Substitutions in a minibinder against a bacterial histidine kinase

The target was a histidine kinase from Gammaproteobacteria, or possibly one domain of it, with this sequence: MERGPSNSAVLREFMPDAQALLKRAQECLQHLALIGNDPDACRCLDECLHTLAQGASASGMREISCYSTVLRQLLQPSCEGCRLPSGALSALAECLDLLDWQLELVDPHTGQLHLDGTEQQLLVGALASALDQPCPSPASATRSLNE

The starting design was a minibinder of 74 residues: SEENRRYIEDDEEKLGRILGKIIESFEAAMAVVEYLAERGEEQAEEAYEAAIAAFEHAMSTWVARFGKILERAQ

Predicted complex (target, then binder):
């Protein structure tokens, strides 16, 4: 039986960083809307989502970590090729907007979100469709995190 | 119960903060519209329509999410 009594402290220390990482990701996305195929902006976006997912996991924000990881995985082929279609940029912007809401709504003491996942699944599906990829399922996302 | 009441009050504060951000974004967009209009820029009308559309989208999103957030506090 294992609890981290420091999860609240870890979460409190990470939350400002999480919000900054998301803001930076949104700025990278805005840059890509202006200058497509910028490899620095693609790498920055990927790194922000990676760092956010890892920090969210360490802080006990598992739903947010899983969501960030799914977004990162969907973006990998396009970021490697440094090509994000304009429709994908719009769909990702909606995904990041929901993530911004999630960071506002998460319980600051437990890291639990307790939100219905229907909208998240719709937005992820729209992003996957815009990237010409299959829509991930919650079970698939969990398996990917364990890899 | 008292615990449910605390959840509702906390979520209302969070929802209010998010609404405040939406209003601030709209006000910033309208300041840009005003700047363009004062200079006679043709883009002012397009900027106005974009600001209204973005505000309507954000408010629709806020309203839709509001109900779901209150349900989690039951």
């Amino acid at each position: 039986m294992e609890r981290g009594p420091s999860n609240s402290a870890v979460l409190r220390e990470f939350m400002p960083d999480a919000q900054a990482l998301l803001k930076r990701a949104q700025e990278c996305l805005q840059h890509l809307a202006l200058i497509g195929n910028d490899p620095d902006a693609c790498r920055c976006l990927d790194e922000c989502l990676h760092t956010l997912a890892q920090g969210a996991s360490a802080s006990g924000m598992r739903e947010i970590s899983c969501y960030s990881t799914v977004l990162r995985q969907l973006l990998q082929p396009s970021c490697e090729g440094c090509r994000l279609p304009s429709g994908a940029l719009s769909a990702l912007a909606e995904c990041l907007d929901l993530l911004d809401w999630q960071l506002e709504l998460v319980d600051p003491h437990t890291g639990q979100l307790h939100l219905d996942g229907t909208e998240q699944q719709l937005l992820v599906g729209a992003l996957a469709s815009a990237l010409d990829q299959p829509c991930p399922s919650p079970a698939s996302a969990t398996r990917s995190l364990n890899e | 119960s008292e615990e449910n009441r605390r959840y509702i009050e906390d979520d209302e504060e969070k929802l209010g903060r998010i609404l405040g951000k939406i209003i601030e974004s709209f006000e910033a967009a309208m300041a840009v519209v005003e700047y363009l209009a004062e200079r006679g820029e043709e883009q002012a009308e397009e900027a106005y329509e974009a600001a209204i559309a973005a505000f309507e989208h954000a408010m629709s999103t806020w309203v839709a999410r509001f109900g779901k957030i209150l349900e989690r506090a039951q």

The site centered on the target's Trp101 and its hydrophobic neighbors Leu98, Leu105 and Leu115, with several acidic residues around them. From the binder's first helix, Leu15 and Ile18 rested against Trp101, Arg17 and Lys21 formed salt bridges with the target's Glu104, and Lys14 hydrogen-bonded to the target's backbone. From the second helix, Trp62, Arg65 and Ile69 also met Trp101, while His57 and Arg72 reached the target's Glu94 and His114, respectively. Every structure and binding change here was predicted by computation, not observed.

We begin with S25K/F66S, one substitution in each helix. Neither Ser25 nor Phe66 of the binder had made lasting contact with the target. The predicted effect on binding was strongly favorable. Yet Lys25 only grazed the target's Asp100, and Ser66 its Trp101, so the contacts explained little. Added positive charge may have suited the acidic surface, or losing a bulky ring may have eased the fit. This variant became the incumbent, the best design so far and the base for further substitutions.

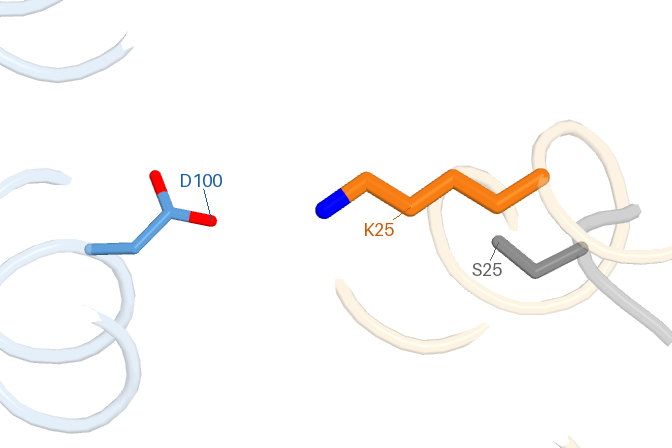
S25K is shown near target Asp100, with the old side chain gray, the new one orange and target residues blue. Each close-up shows one of several predicted models, with close polar atoms joined by dashes; the text follows the consensus of the predictions, so the two can differ.

In W62F/R72E, the binder's Trp62 had lain against target Trp101, and Arg72 had touched His114 and hydrogen-bonded to its backbone. Judged against the incumbent, the modelled hold was neither appreciably firmer nor looser, and the incumbent stayed. Phe62 kept the Trp101 contact, while Glu72 found no steady partner. A smaller aromatic ring apparently sufficed, and the arginine's contacts seemed dispensable.

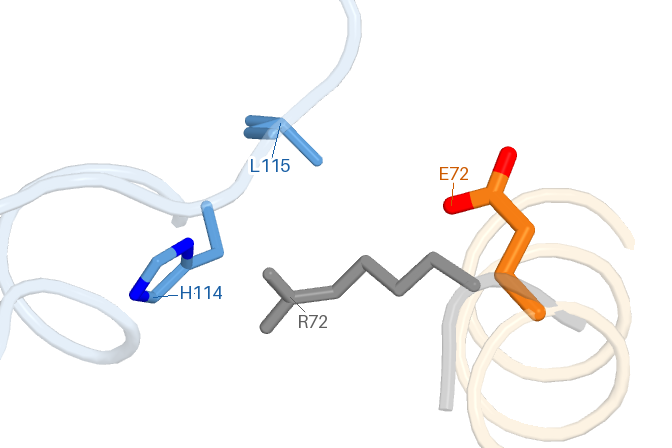
R72E is shown with target His114 and Leu115.

H57N/W62V replaced the histidine hydrogen-bonded to target Glu94 and the tryptophan resting on Trp101. The computed interface was plausibly far less stable. The binder sat in a different pose, with Asn57 against the target's Leu115 and bonded to the Asp116 backbone, and Val62 out of steady contact. Valine may have been too small to replace a ring, though losing the Glu94 bond could also have mattered.

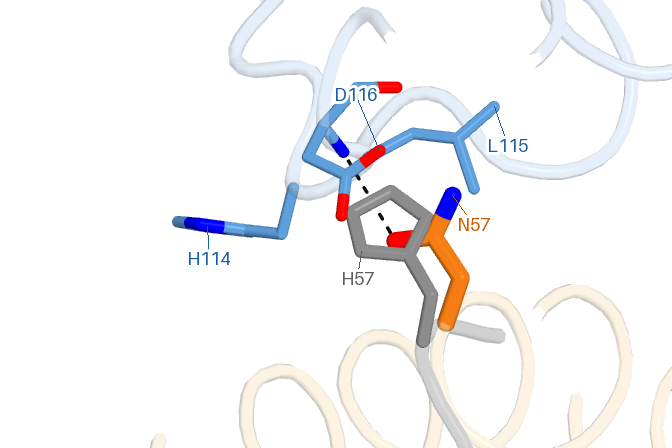
H57N is shown with target His114, Leu115 and Asp116, the old binder overlaid on the new pose.

In L15F/R65M, the binder's Leu15 had touched Trp101. Its Arg65 had formed salt bridges with target Asp97 and Glu119 while lying along Leu98 and Trp101. Benchmarked against the incumbent, the variant ranked far lower for predicted binding. The pose shifted, Phe15 had no lasting contact, and Met65 kept the packing without the salt bridges. The larger ring at position 15 may have fitted poorly, but its share was not isolated.

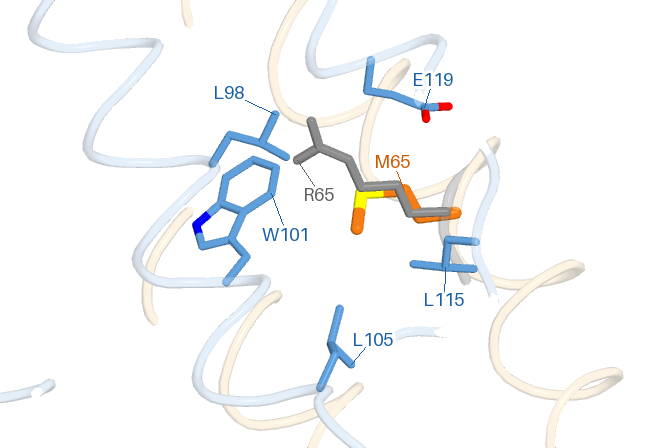
R65M is shown with target Leu98, Trp101 and Glu119, the old binder overlaid on the new pose.

L15P/R65P put proline at those same two positions facing target Trp101. Predicted engagement waned sharply, and no reliable pose emerged. Proline lacks the backbone hydrogen needed for helical hydrogen bonding, so both helices may have been disturbed.

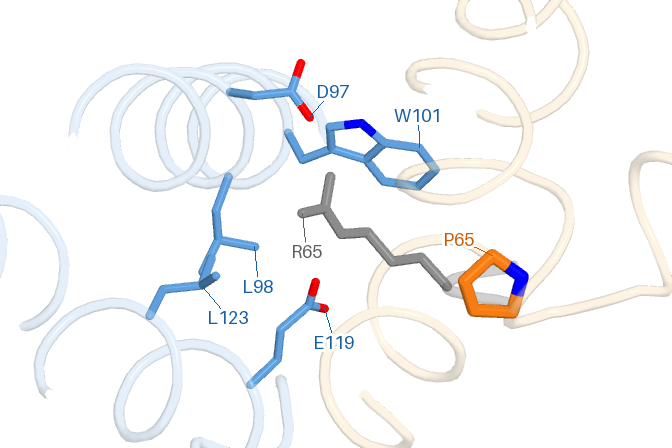
R65P is overlaid on the earlier pose beside target Asp97, Trp101 and Glu119.

With L15F/R65N, the same leucine and arginine gave way to phenylalanine and asparagine. The result was expected to be a much looser binder than the incumbent, and it could not be placed with confidence. Short, polar asparagine probably covered the hydrophobic patch poorly, and Phe15 may have added to the cost.

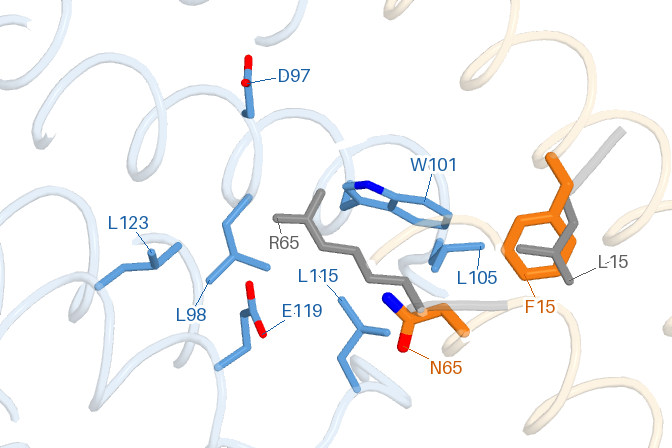
R65N and L15F are shown with target Asp97, Trp101, Leu105 and Glu119.

R17N/I18H changed neighbors on the first helix, where Arg17 had paired with target Glu104 and Ile18 had touched Trp101 and Glu104. The computed effect was strongly unfavorable. His18 kept both contacts and added a hydrogen bond to Glu104, but Asn17 scarcely reached that residue. The new bond presumably could not repay the loss of a salt bridge and a hydrophobic side chain.

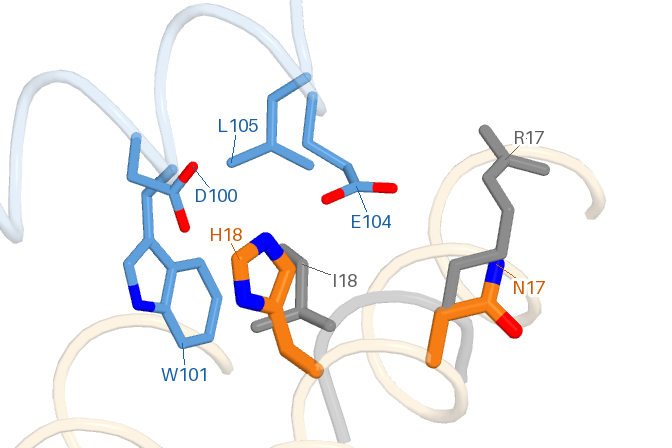
I18H and R17N are shown with target Asp100, Trp101, Glu104 and Leu105.

In K14M/R65I, the binder's Lys14 had touched target Leu105 and bonded to its backbone, while Arg65 had bridged Asp97 and Glu119. Against the incumbent, the predicted hold was far looser. No trustworthy pose was available to apportion the loss, although methionine's side chain could not have supplied the lysine's hydrogen bond.

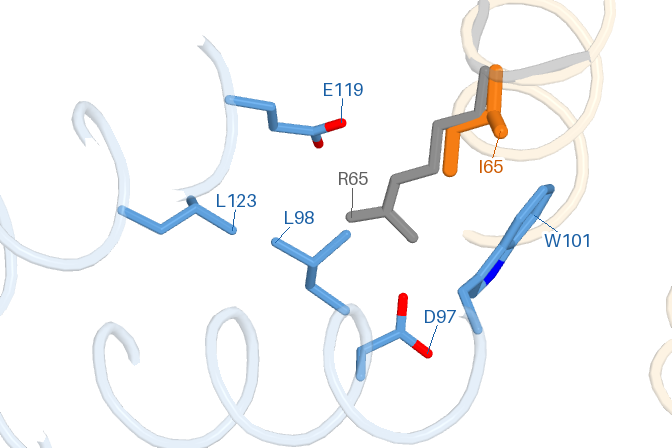
R65I is overlaid on the earlier pose beside target Asp97, Trp101 and Glu119.

K14L/H57N exchanged two hydrogen-bonding residues, the partners of the target's Leu105 backbone and Glu94. The modelled interface was plausibly much less stable, and its geometry was uncertain. Disturbing two widely separated polar anchors may have left the binder poorly located.

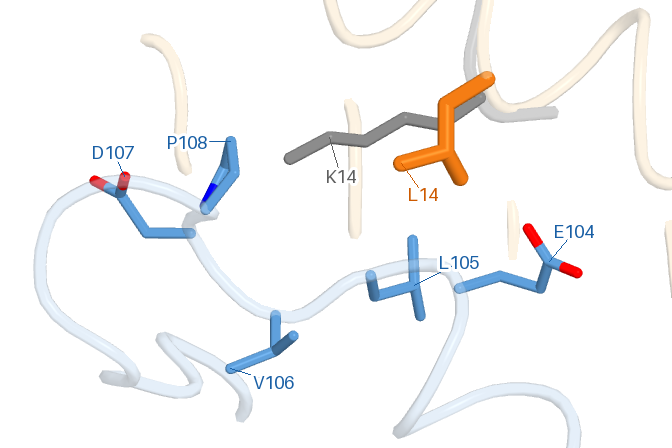
K14L is shown with target Glu104, Leu105 and Val106.

In K21A/R65K, the binder's Lys21 had paired with target Asp100 and Glu104, and Arg65 with Asp97 and Glu119. The variant ranked far below the incumbent for predicted binding, with no dependable pose. Keeping a positive charge at position 65 was therefore not enough, and removing the Lys21 salt bridges was a plausible cost.

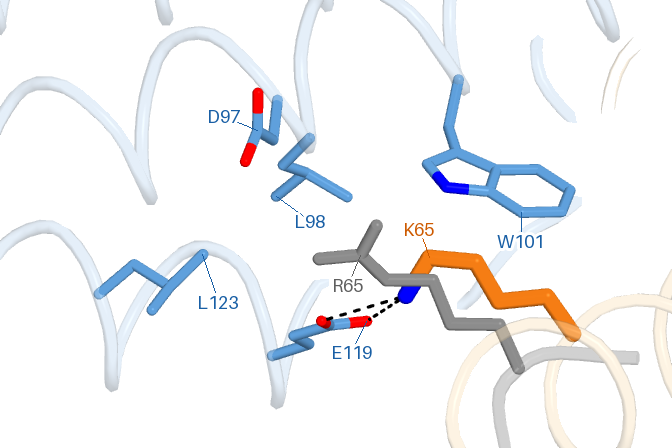
R65K is shown with target Asp97, Leu98, Trp101 and Glu119.

R65T/I69D altered that same bridging arginine along with Ile69, which had nestled against target Trp101, Leu105 and Leu115. Computed engagement fell steeply, and the binder's placement was unresolved. Aspartate probably suited this spot badly, bringing negative charge onto a hydrophobic patch within an acidic surface.

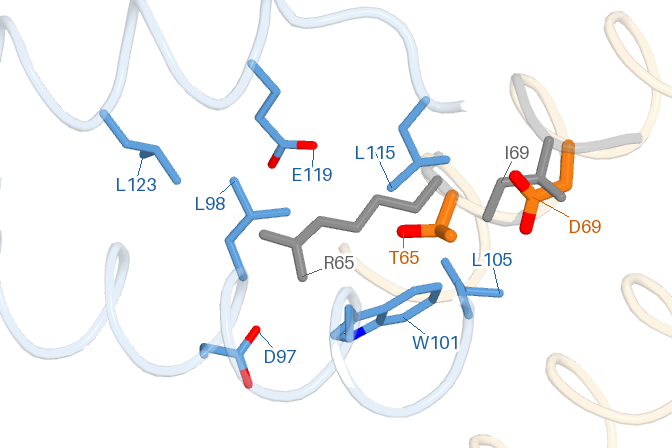
R65T and I69D are overlaid on the earlier pose beside target Trp101, Leu105, Leu115 and Glu119.

Next came L15F/R72E, at positions that had touched target Trp101 and His114. The result was predicted to be a looser binder than the incumbent. Phe15 still met Trp101, Glu72 had no steady partner, and the binder's Lys14 lost its bond to the Leu105 backbone. New polar contacts from its Lys21 and Lys68 did not compensate. Since R72E had been tolerated alongside W62F, suspicion fell on Phe15.

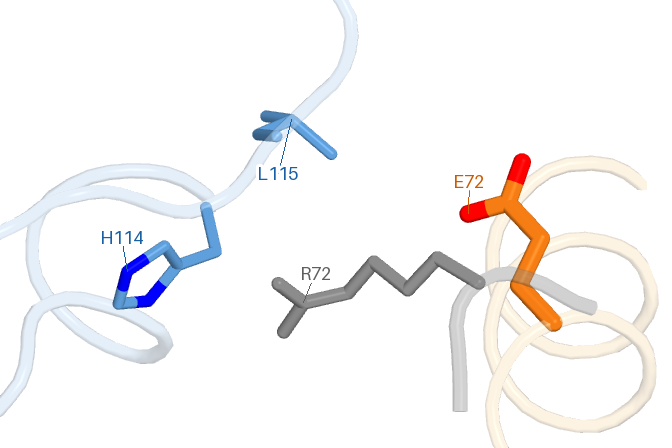
R72E appears beside target His114 and Leu115.

R65M/R72F replaced two arginines, one paired with target Asp97 and Glu119, the other bonded to the His114 backbone. The predicted effect was unfavorable. In a shifted pose, Met65 lay against Trp101, Leu115 and Glu119, and Phe72 against His114. The binder's Ile22 gained contact with Trp101 and its Lys25 paired with Asp97, but Leu15, Trp62 and Ile69 all left Trp101, which may have outweighed those gains.

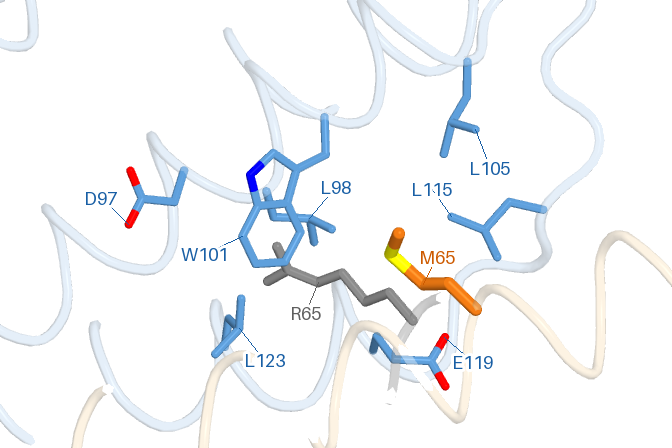
R65M is shown with target Asp97, Trp101, Leu115 and Glu119.

R65Y/R72Y turned the same two arginines into tyrosines. Judged against the incumbent, the modelled hold was far looser. Tyr65 nevertheless spread across the hydrophobic patch and hydrogen-bonded to target Gln102, and Tyr72 bonded to His114. The pose shifted, and the binder's Lys14 and His57 lost their bonds to Leu105 and Glu94. Accommodating the rings may have pulled those anchors out of line.

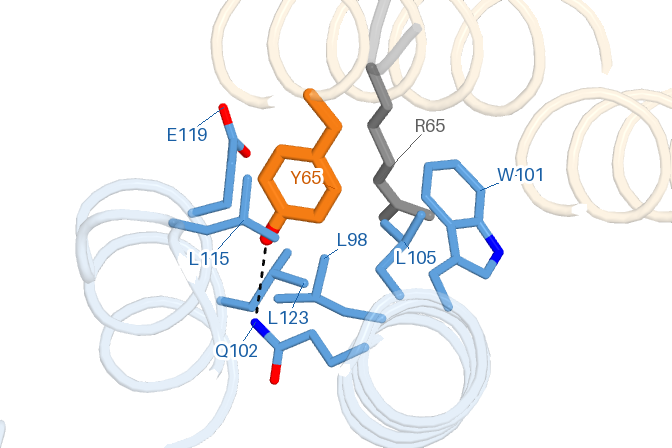
R65Y is shown with target Leu98, Trp101, Gln102 and Leu115.

In H57S/R65H, the old residues had engaged the target's acidic Glu94, Asp97 and Glu119. The computed interface was plausibly far less stable, and no pose could be trusted. Both replacements were shorter and may have missed those partners without adding useful packing.

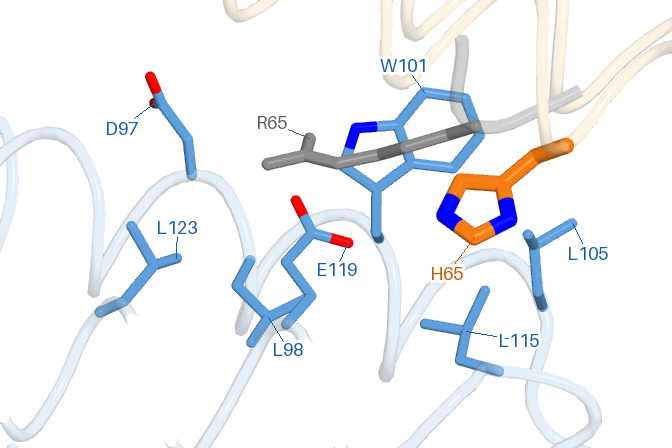
R65H is shown with target Asp97, Trp101 and Glu119.

K14M/R17H replaced the lysine bonded to the target's Leu105 backbone and the arginine paired with Glu104. Benchmarked against the incumbent, it ranked far lower for predicted binding. Its contacts could not be assigned, but less positive charge on the first helix probably suited the acidic site poorly.

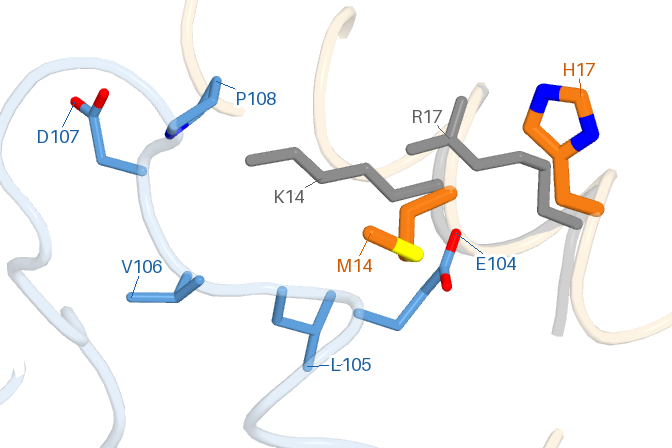
K14M and R17H are overlaid on the earlier pose beside target Glu104, Leu105 and Val106.

In H57K/I69Y, the binder's His57 had bonded to target Glu94, and Ile69 had touched Trp101, Leu105 and Leu115. Predicted engagement waned. Lys57 formed a salt bridge with Glu94, but Tyr69 kept only the two leucines, and the binder's Arg72 let go of His114. The larger ring may have disrupted local packing by more than the salt bridge could offset.

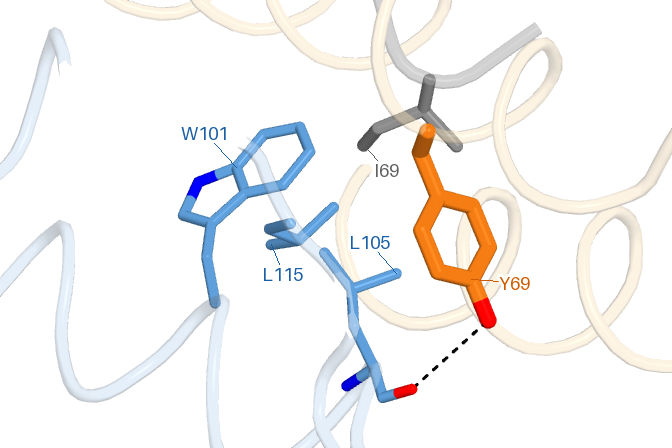
I69Y is shown with target Trp101, Leu105 and Leu115.

K14V/K21L made two lysines hydrophobic, one previously bonded to the target's Leu105 backbone, the other to Asp100 and Glu104. The result was expected to bind much more loosely than the incumbent. It adopted a different pose, with Val14 brushing Trp101 and Leu21 against Leu115, Asp116 and Glu119, sharing a backbone hydrogen bond with Asp116. The lysines had probably helped to orient the first helix.

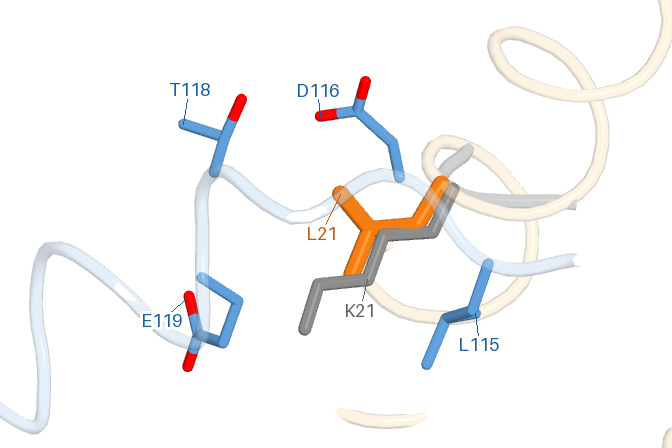
K21L is shown with target Leu115, Asp116 and Glu119, the old binder overlaid on the new pose.

R65I/R72Q replaced the arginine bridging target Asp97 and Glu119 and the one bonded to the His114 backbone. The predicted effect was favorable, and this variant became the incumbent. Ile65 rested against Trp101, Leu115 and Glu119, while Gln72 only skimmed His114. As the pose shifted, the binder's Ile22 and Thr61 met Trp101, Leu15 and Ile69 left it, and Lys14 lost its Leu105 hydrogen bond but held the Val106 backbone. Compact isoleucine may have suited the hydrophobic patch while the binder's Lys25 took over Asp97. Trp62 also stayed on Trp101, unlike in R65M/R72F. Still, R65I had fared badly beside K14M, so the credit belonged to the pair.

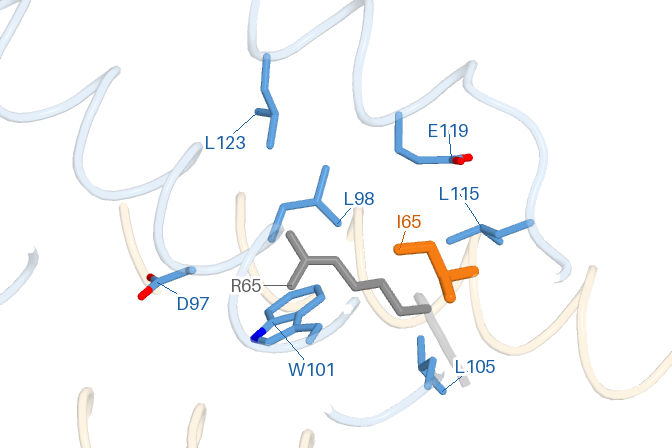
R65I is shown with target Asp97, Trp101, Leu115 and Glu119.

The best design overall thus carried S25K/R65I/F66S/R72Q. It ranked far above the start for predicted binding, had a confidently modelled interface, and read as follows: SEENRRYIEDDEEKLGRILGKIIEKFEAAMAVVEYLAERGEEQAEEAYEAAIAAFEHAMSTWVAISGKILEQAQ

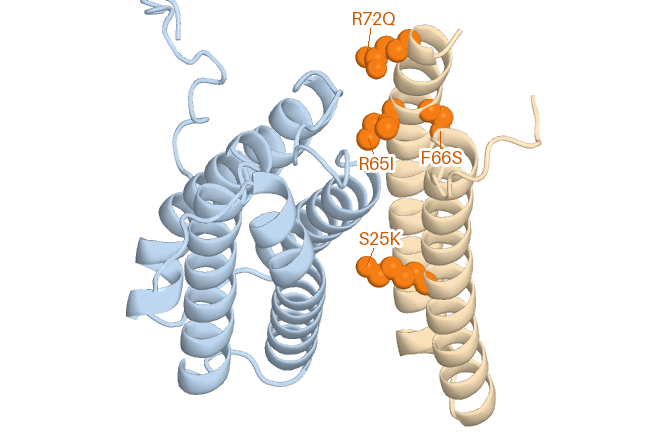
The whole final complex is shown with the target pale blue, the binder pale orange and side chains differing from the start as orange spheres.

So what did this target want from a binder? The predictions favored close, largely hydrophobic cover for its Trp101, supplied by the binder's Ile18, Ile22, Ala58, Thr61, Trp62 and Ile65, with Ile69 on the neighboring Leu105. Position 62 appeared to accept a smaller aromatic ring, and position 65 did not need a charge, at least as isoleucine accompanied by Gln72. Position 72 itself needed little contact.

Around that core, the predictions favored positive charges and hydrogen-bond donors. The binder's Arg17 and Lys21 met the target's Glu104, Lys21 also met Asp100, Lys25 met Asp97, and Lys68 met Asp116 and Glu119. Lys14 bonded to the target's backbone, and His57 to Glu94.

The predictions disfavored variants that stripped positive charge from the first helix, replaced His57, put proline in the helices, placed aspartate at position 69, or brought large rings to positions 15, 65 or 69. Because substitutions came in pairs, each of those cautions remained an inference. What the predictions favored overall was compact packing around the target's tryptophan with the surrounding polar anchors kept in place.